Scientist: The target is an Arm DNA-binding domain-containing protein from Pseudomonadota: MLTNLALKALKPEPKPYKKSDGGGLFILVEANGSKLWRFTYRHKGKQKLLSGGRFPQVSLVEARAWREMMKHQLALGLDPSEERRKEAEATSVGEGSSFEDVAREWLEARMLS

The starting nanobody is: QVQLQESGGGLVQAGGSLRLSCAASGSSIIYRAMGWYRQAPGKEREFVATISLVGRTNYADSVKGRFTISRDNAKNTVYLQMNSLKPEDTAVYYCAVGGLGPWSSRGSYVYWGQGTQVTVSS

Structure prediction before any mutation:
Amino acid sequence: MLTNLALKALKPEPKPYKKSDGGGLFILVEANGSKLWRFTYRHKGKQKLLSGGRFPQVSLVEARAWREMMKHQLALGLDPSEERRKEAEATSVGEGSSFEDVAREWLEARMLS
Amino acid sequence: QVQLQESGGGLVQAGGSLRLSCAASGSSIIYRAMGWYRQAPGKEREFVATISLVGRTNYADSVKGRFTISRDNAKNTVYLQMNSLKPEDTAVYYCAVGGLGPWSSRGSYVYWGQGTQVTVSS
């Protein structure tokens, strides 16, 4: 159970270290001073880990909401890592392409009728 | 897969109000950031408003105090209330939905609506 005050007070050490917020959520403090959100869980007998961005850009409240999202996915029998990967693949068609291009193509198809 | 259906656009006189709606289907938005962008003819798409998965909002300076983004997770819908409209608000408005993650920034929208036209006459 972290607080915003405790997170701000965390200082880098020669070796990376972590501080837990419970439920699989923790902050990783790297030697360079970066504070990185992580979520660990088990799925079908395997230990897994997901990255959740950087504190304070991702706030404690946001990281906790992210944990609840992943717990909900797990409760539905989904693997949070797999869901993130599937979405990234489905929406990364043409990495140089904007999402706008896909939306425009969709609109044009409708207007041809 | 998330599909977005926008509504509420139209023609309105300067000083008037409109409320845009964006209904999502295919996945719950409860854990996703949502946003509104707009594009006027001949201009680049610009950020209008975003609301994080925990309800934290951000606005472009040009719309602060006039526009309000909100969400109704039970209806899987995001709204943009636009008040004190000006001719320079004329644009196609796009709804956007963030990817899976704790994203609160303007930057990670992976699903987009087809847009709804807002025209503000003087």

Where does it sit?

Colleague: Mainly along the target's helices, around V61 to H72 and E83 to T91. The binder's Y31, L53 and V54 cover the first stretch, while its R32, L100 and Y111 gather around target E87. Numbering is sequential along each chain. Every structure and outcome here is computed, with no lab measurement behind it.

Scientist: What does G101N in CDR3 do?

Colleague: It ranks better and becomes the best design so far. Glycine only grazes target W66, M69 and R84, whereas asparagine lies against R84 and hydrogen-bonds to it. The amide plausibly gives that arginine a polar partner. The pose shifts too, bringing binder I30 against target H72.

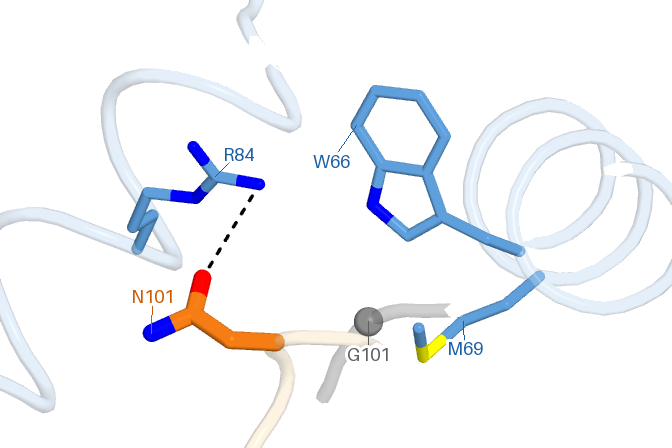
G101N with target W66, M69 and R84, showing the old side chain in gray, the new in orange and target residues in blue. In every panel, a dashed line is a polar contact in that particular model; some don't hold up in repeat predictions, and the text doesn't count them.

Scientist: And adding I30V/V54I/S108Q?

Colleague: Predicted affinity increases greatly, so all three carry forward. V30 in CDR1 still meets target H72, and I54 in CDR2 still covers V61 and E62. Q108 in CDR3 reaches target W106, where serine has no lasting contact. As the pose adjusts, binder L53 gains target M69 and binder L100 gains M70, though Y111 leaves target T91. No single replacement can take the credit.

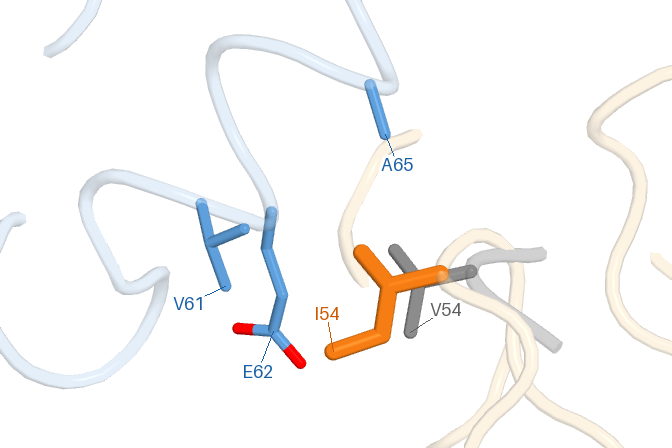
V54I beside target V61, E62 and A65.

Scientist: How does R32Y/G107S/Y111F fare?

Colleague: It ranks far worse, with no reliable placement on the target. Binder R32 forms a salt bridge with target E87, and Y111 hydrogen-bonds to the same glutamate. Removing both the charge and that hydroxyl may be the cost, although G107S also changes a loop glycine that skims target A109.

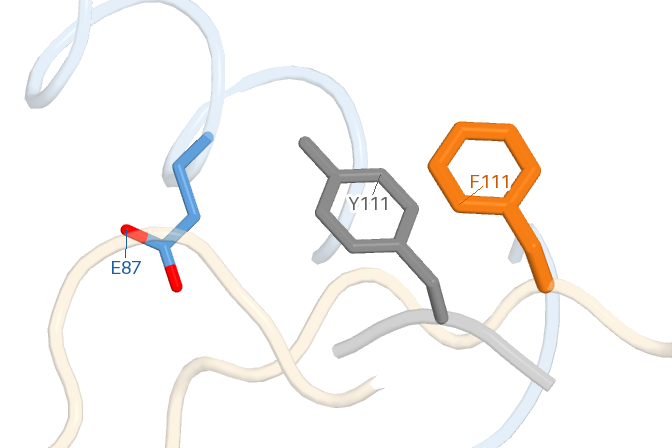
Y111F near target E87.

Scientist: What about W103F alone?

Colleague: The ranking is essentially unchanged, and it is not kept. In CDR3, tryptophan rests against target G52 and G53, while phenylalanine meets G52, V58, E62 and W66. Meanwhile binder P102 loses G52 and V58, and binder L53 loses M69, so gains and losses may cancel.

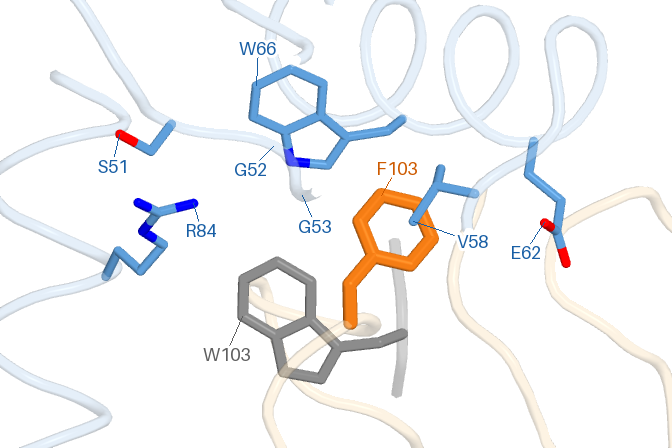
W103F among target G52, G53, V58, E62 and W66.

Scientist: And L100F/W103R/S105D, all in CDR3?

Colleague: That design is predicted to bind much more weakly, and its pose is uncertain. Binder L100 nestles among target M69, M70, Q73, E83, R84 and E87, with backbone hydrogen bonds to W66 and E87. A rigid ring may not fit there. The design also puts charges at 103 and at 105, which brushes target E62, so the cause is unresolved.

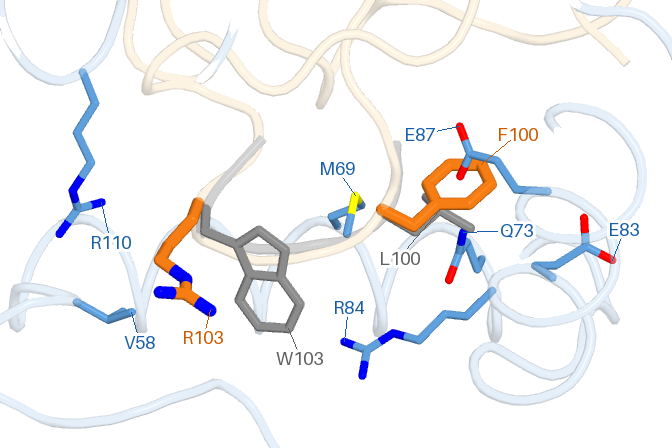
L100F and W103R with target V58, M69, Q73, E83, R84 and E87.

Scientist: What happens with just L53F?

Colleague: Predicted affinity decreases sharply, and no dependable complex emerges. This CDR2 leucine lies across target E62, A65 and M69. I would infer that the larger ring is hard to accommodate with the rest of the binder as it stands.

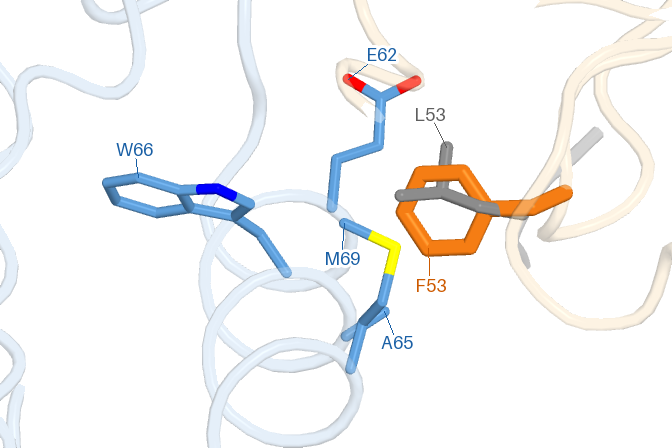
L53F beside target E62, A65, W66 and M69.

Scientist: How about R32N/L53G/R56Y?

Colleague: It ranks far worse, without a trustworthy pose. Asparagine cannot keep the salt bridge to target E87, and glycine has no side chain to cover A65 and M69. Either could matter. Binder R56, which pairs with target E62 in the starting design, has no stable contact in the best design so far.

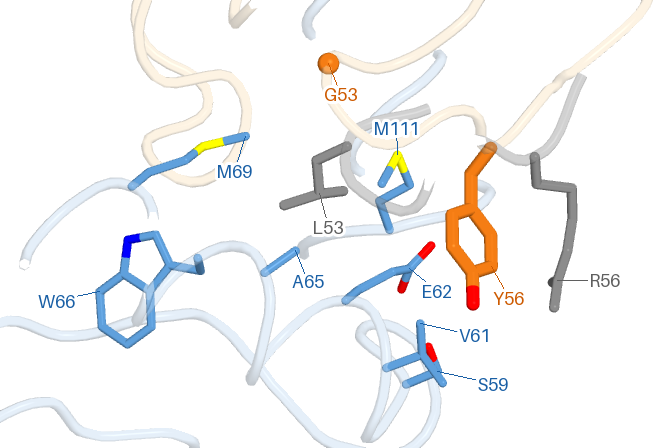
L53G and R56Y near target V61, E62, A65 and M69.

Scientist: And T50P/I54L/V110T?

Colleague: These are predicted to diminish binding greatly, leaving the placement unclear. Binder I54 covers target V61 and E62, but T50 has no regular contact and V110 only skims E87 and T91. The contacts explain little. Proline might distort the backbone leading into CDR2.

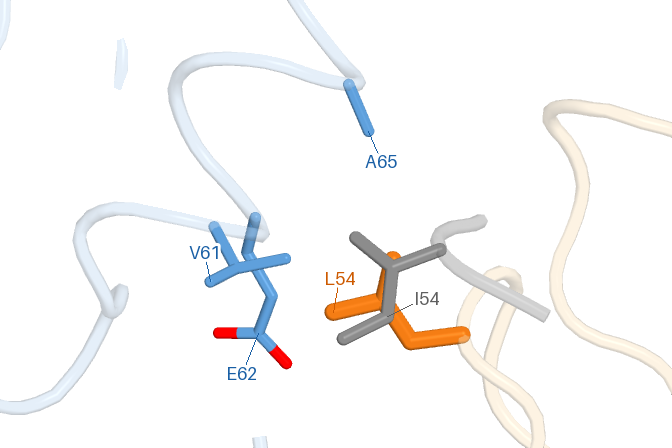
I54L next to target V61, E62 and A65.

Scientist: What comes of Y31F/N101G/W103Y?

Colleague: A far worse ranking, and no convincing pose. Glycine gives up the hydrogen bond from binder N101 to target R84. The ring at 31, which spans target E68, M69 and H72, loses its hydroxyl, and the ring at 103 changes as well. Their effects cannot be separated.

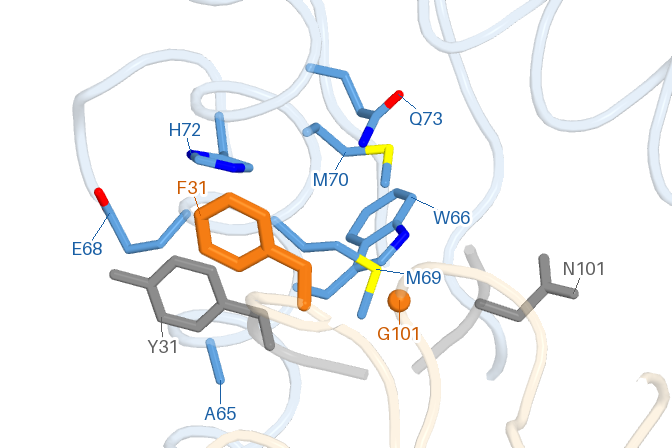
Y31F and N101G laid onto the earlier design's pose, with target W66, E68, M69 and H72.

Scientist: And Y31T/L100M/S105N?

Colleague: Predicted affinity decreases steeply, and the binder finds no settled position. Threonine is probably too short to span target E68 to H72, and flexible methionine may fill the space by M69 and M70 less snugly than branched leucine. Binder S105 has little contact to lose.

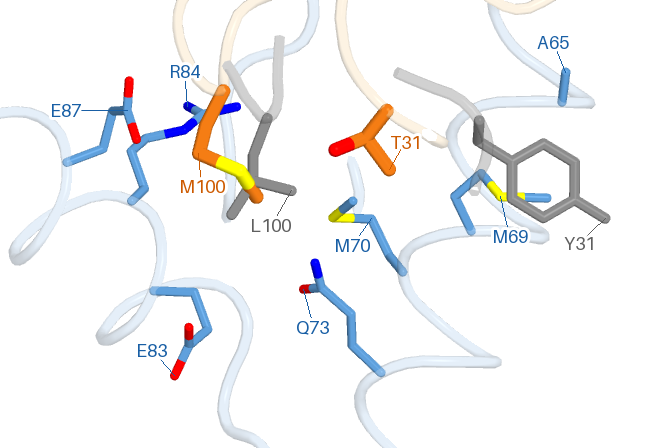
L100M and Y31T with target A65, M69, M70, Q73 and E87.

Scientist: What does Y31L/L53G/Q108T give?

Colleague: It is predicted to bind far more weakly. In a shifted pose, binder L31 keeps target E68 and M69 but misses H72. The glycine at 53 loses E62, A65 and M69, T108 loses target W106, and binder I54 slips off V61. Smaller side chains seem to leave too much surface uncovered.

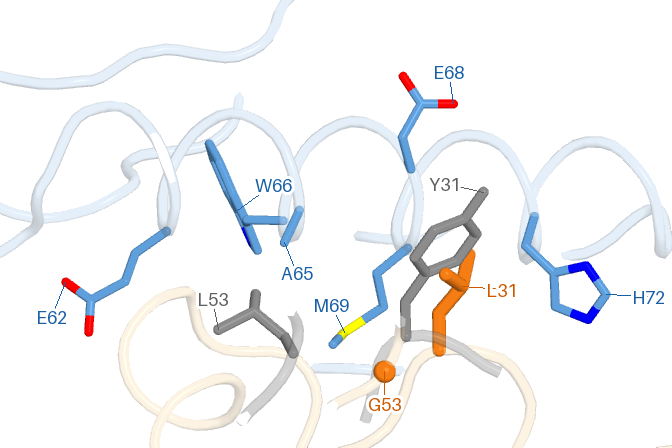
Y31L and L53G facing target E62, A65, E68, M69 and H72.

Scientist: And Y31V by itself?

Colleague: This ranks far worse. Valine keeps only target M69, losing E68 and H72. The pose moves, binder L100 leaves target M70, and W103 takes over target V58 from P102. With the replacement isolated, the tyrosine's reach along this helix looks important.

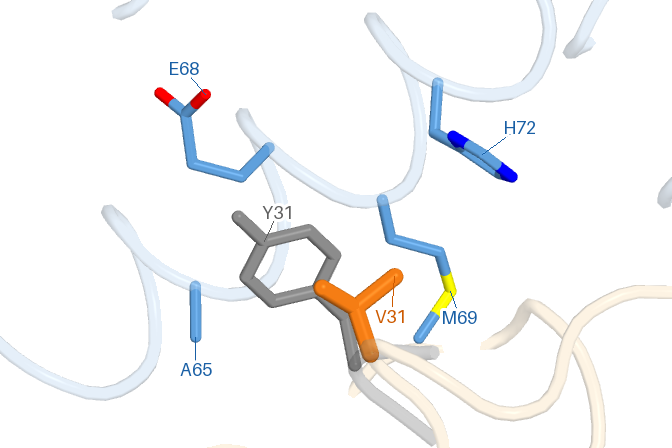
Y31V beside target A65, E68, M69 and H72.

Scientist: How does Y31F/L53Y/L100F do?

Colleague: It is predicted to diminish binding severely, with no credible pose. Both leucines and the tyrosine touch target M69, so the design alters that residue's surroundings from several sides. Two extra rings may crowd it, though the missing hydroxyl at 31 could also contribute.

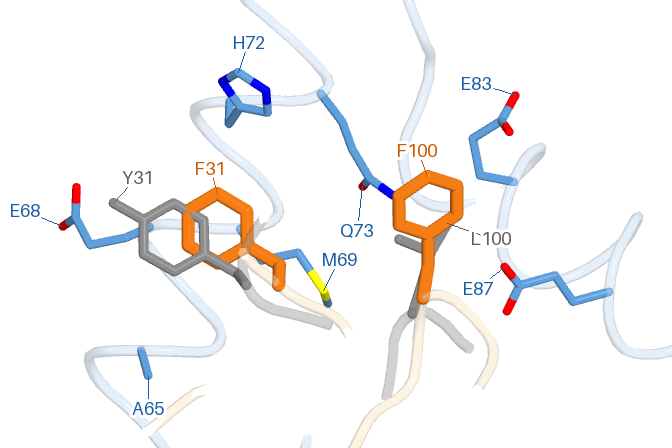
L100F and Y31F near target E68, M69, H72, Q73 and E87.

Scientist: And Y31F/W103Y/V110P?

Colleague: The design ranks far worse, and its position is unreliable. Aromatic rings replace those facing target H72 and G52, and binder V110 hardly meets the target, so the contacts offer no clear explanation. Proline could constrain CDR3, or the changes in hydroxyl groups could matter.

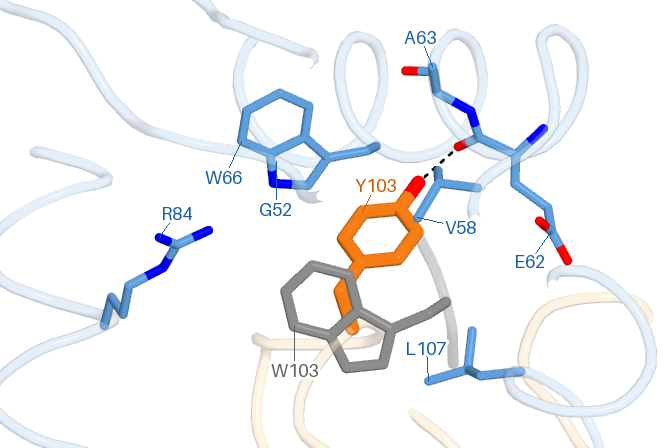
W103Y among target G52, V58, E62 and W66.

Scientist: What about M34V/L53F/W103F?

Colleague: It is predicted to bind more tightly and becomes the best design so far. Binder F53 keeps leucine's partners, target E62, A65 and M69, while F103 meets G52, V58, E62 and W66. In the shifted pose, binder I54 gains A65, P102 trades G52 and V58 for M69, and Y111 regains T91, though L100 loses R84. Position 34 in CDR1 makes no lasting target contact with either residue.

Alone, L53F ranks far worse and W103F is neutral, so context matters. The smaller ring at 103 may make room for F53, or V34 may adjust the loops from within.

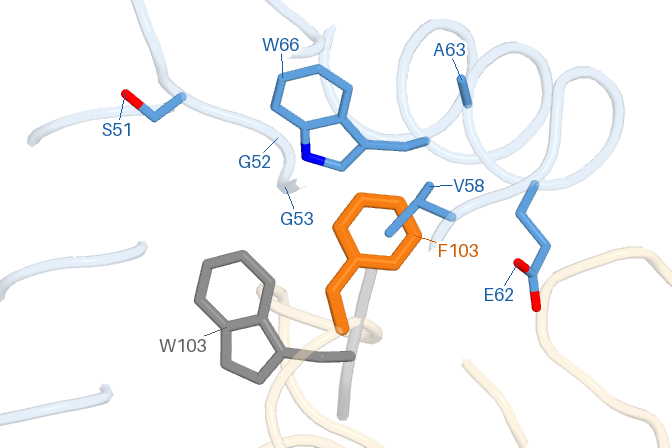
W103F with target G52, G53, V58, E62 and W66.

Scientist: From there, what does R32K/F53Y/S105I do?

Colleague: Predicted affinity decreases greatly, and no clear pose remains. Lysine keeps the charge but may miss arginine's geometry with target E87. Tyrosine adds a hydroxyl near target E62, A65 and M69, and binder S105 has no regular contact to lose. Any of the replacements could be responsible.

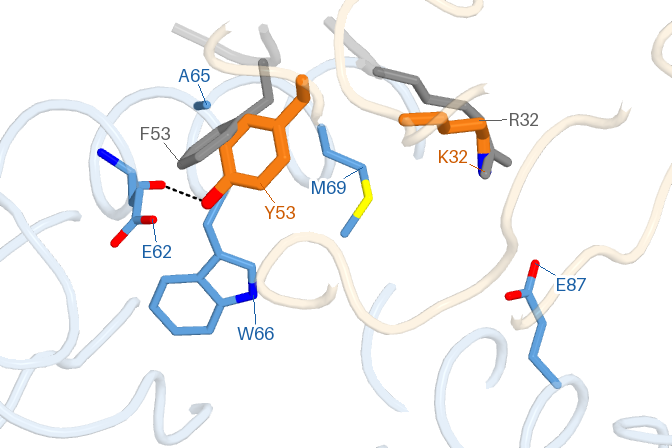
F53Y and R32K with target E62, A65, M69 and E87.

Scientist: And G99S/L100I/N101Q?

Colleague: It ranks far worse, with an uncertain placement. Serine adds bulk where binder G99 grazes target M69 and E87, isoleucine branches closer to the backbone that hydrogen-bonds to E87, and glutamine lengthens the side chain against R84. This part of CDR3 may need a precise shape.

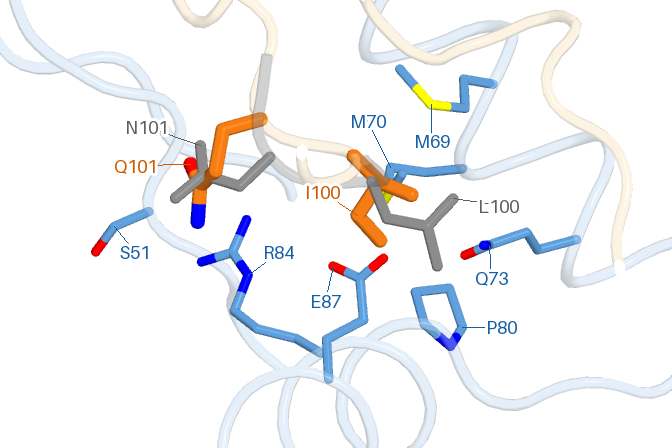
L100I and N101Q near target M69, M70, Q73, R84 and E87.

Scientist: Which design is best overall?

Colleague: The one carrying I30V/M34V/L53F/V54I/G101N/W103F/S108Q. It ranks far better than the start, and its predicted interface is confident: QVQLQESGGGLVQAGGSLRLSCAASGSSIVYRAVGWYRQAPGKEREFVATISFIGRTNYADSVKGRFTISRDNAKNTVYLQMNSLKPEDTAVYYCAVGGLNPFSSRGQYVYWGQGTQVTVSS

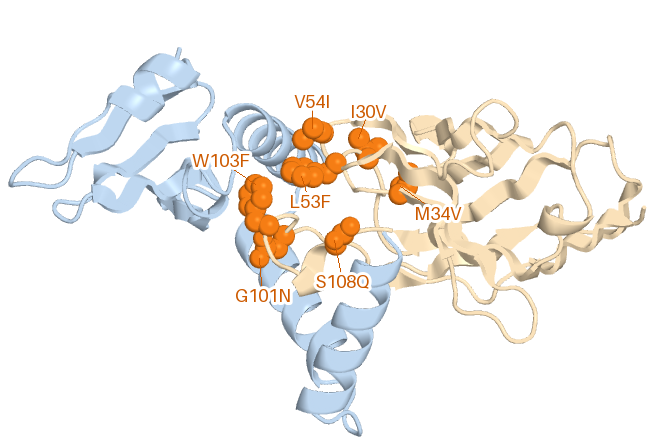
The final complex, with the target in pale blue, the binder in pale orange and side chains that differ from the start as orange spheres.

Scientist: What does this target want from a binder?

Colleague: The predictions favor broad, largely nonpolar coverage of the helix from V61 to Q73, with polar partners for target E87 and R84. On the binder, that means tyrosine at 31 reaching target E68, M69 and H72, isoleucine at 54 by V61, and leucine at 100 beside M69 and M70. R32, Y111 and the backbone of L100 engage target E87, and asparagine at 101 suits R84. Phenylalanine at 53 is favored only in the design that also has V34 and F103.

They disfavor shrinking Y31 or introducing F53 alone. Every design that replaces R32 or L100, or puts glycine or tyrosine at 53, also ranks far worse, so those changes are best avoided, though each comes with other replacements that may share the blame.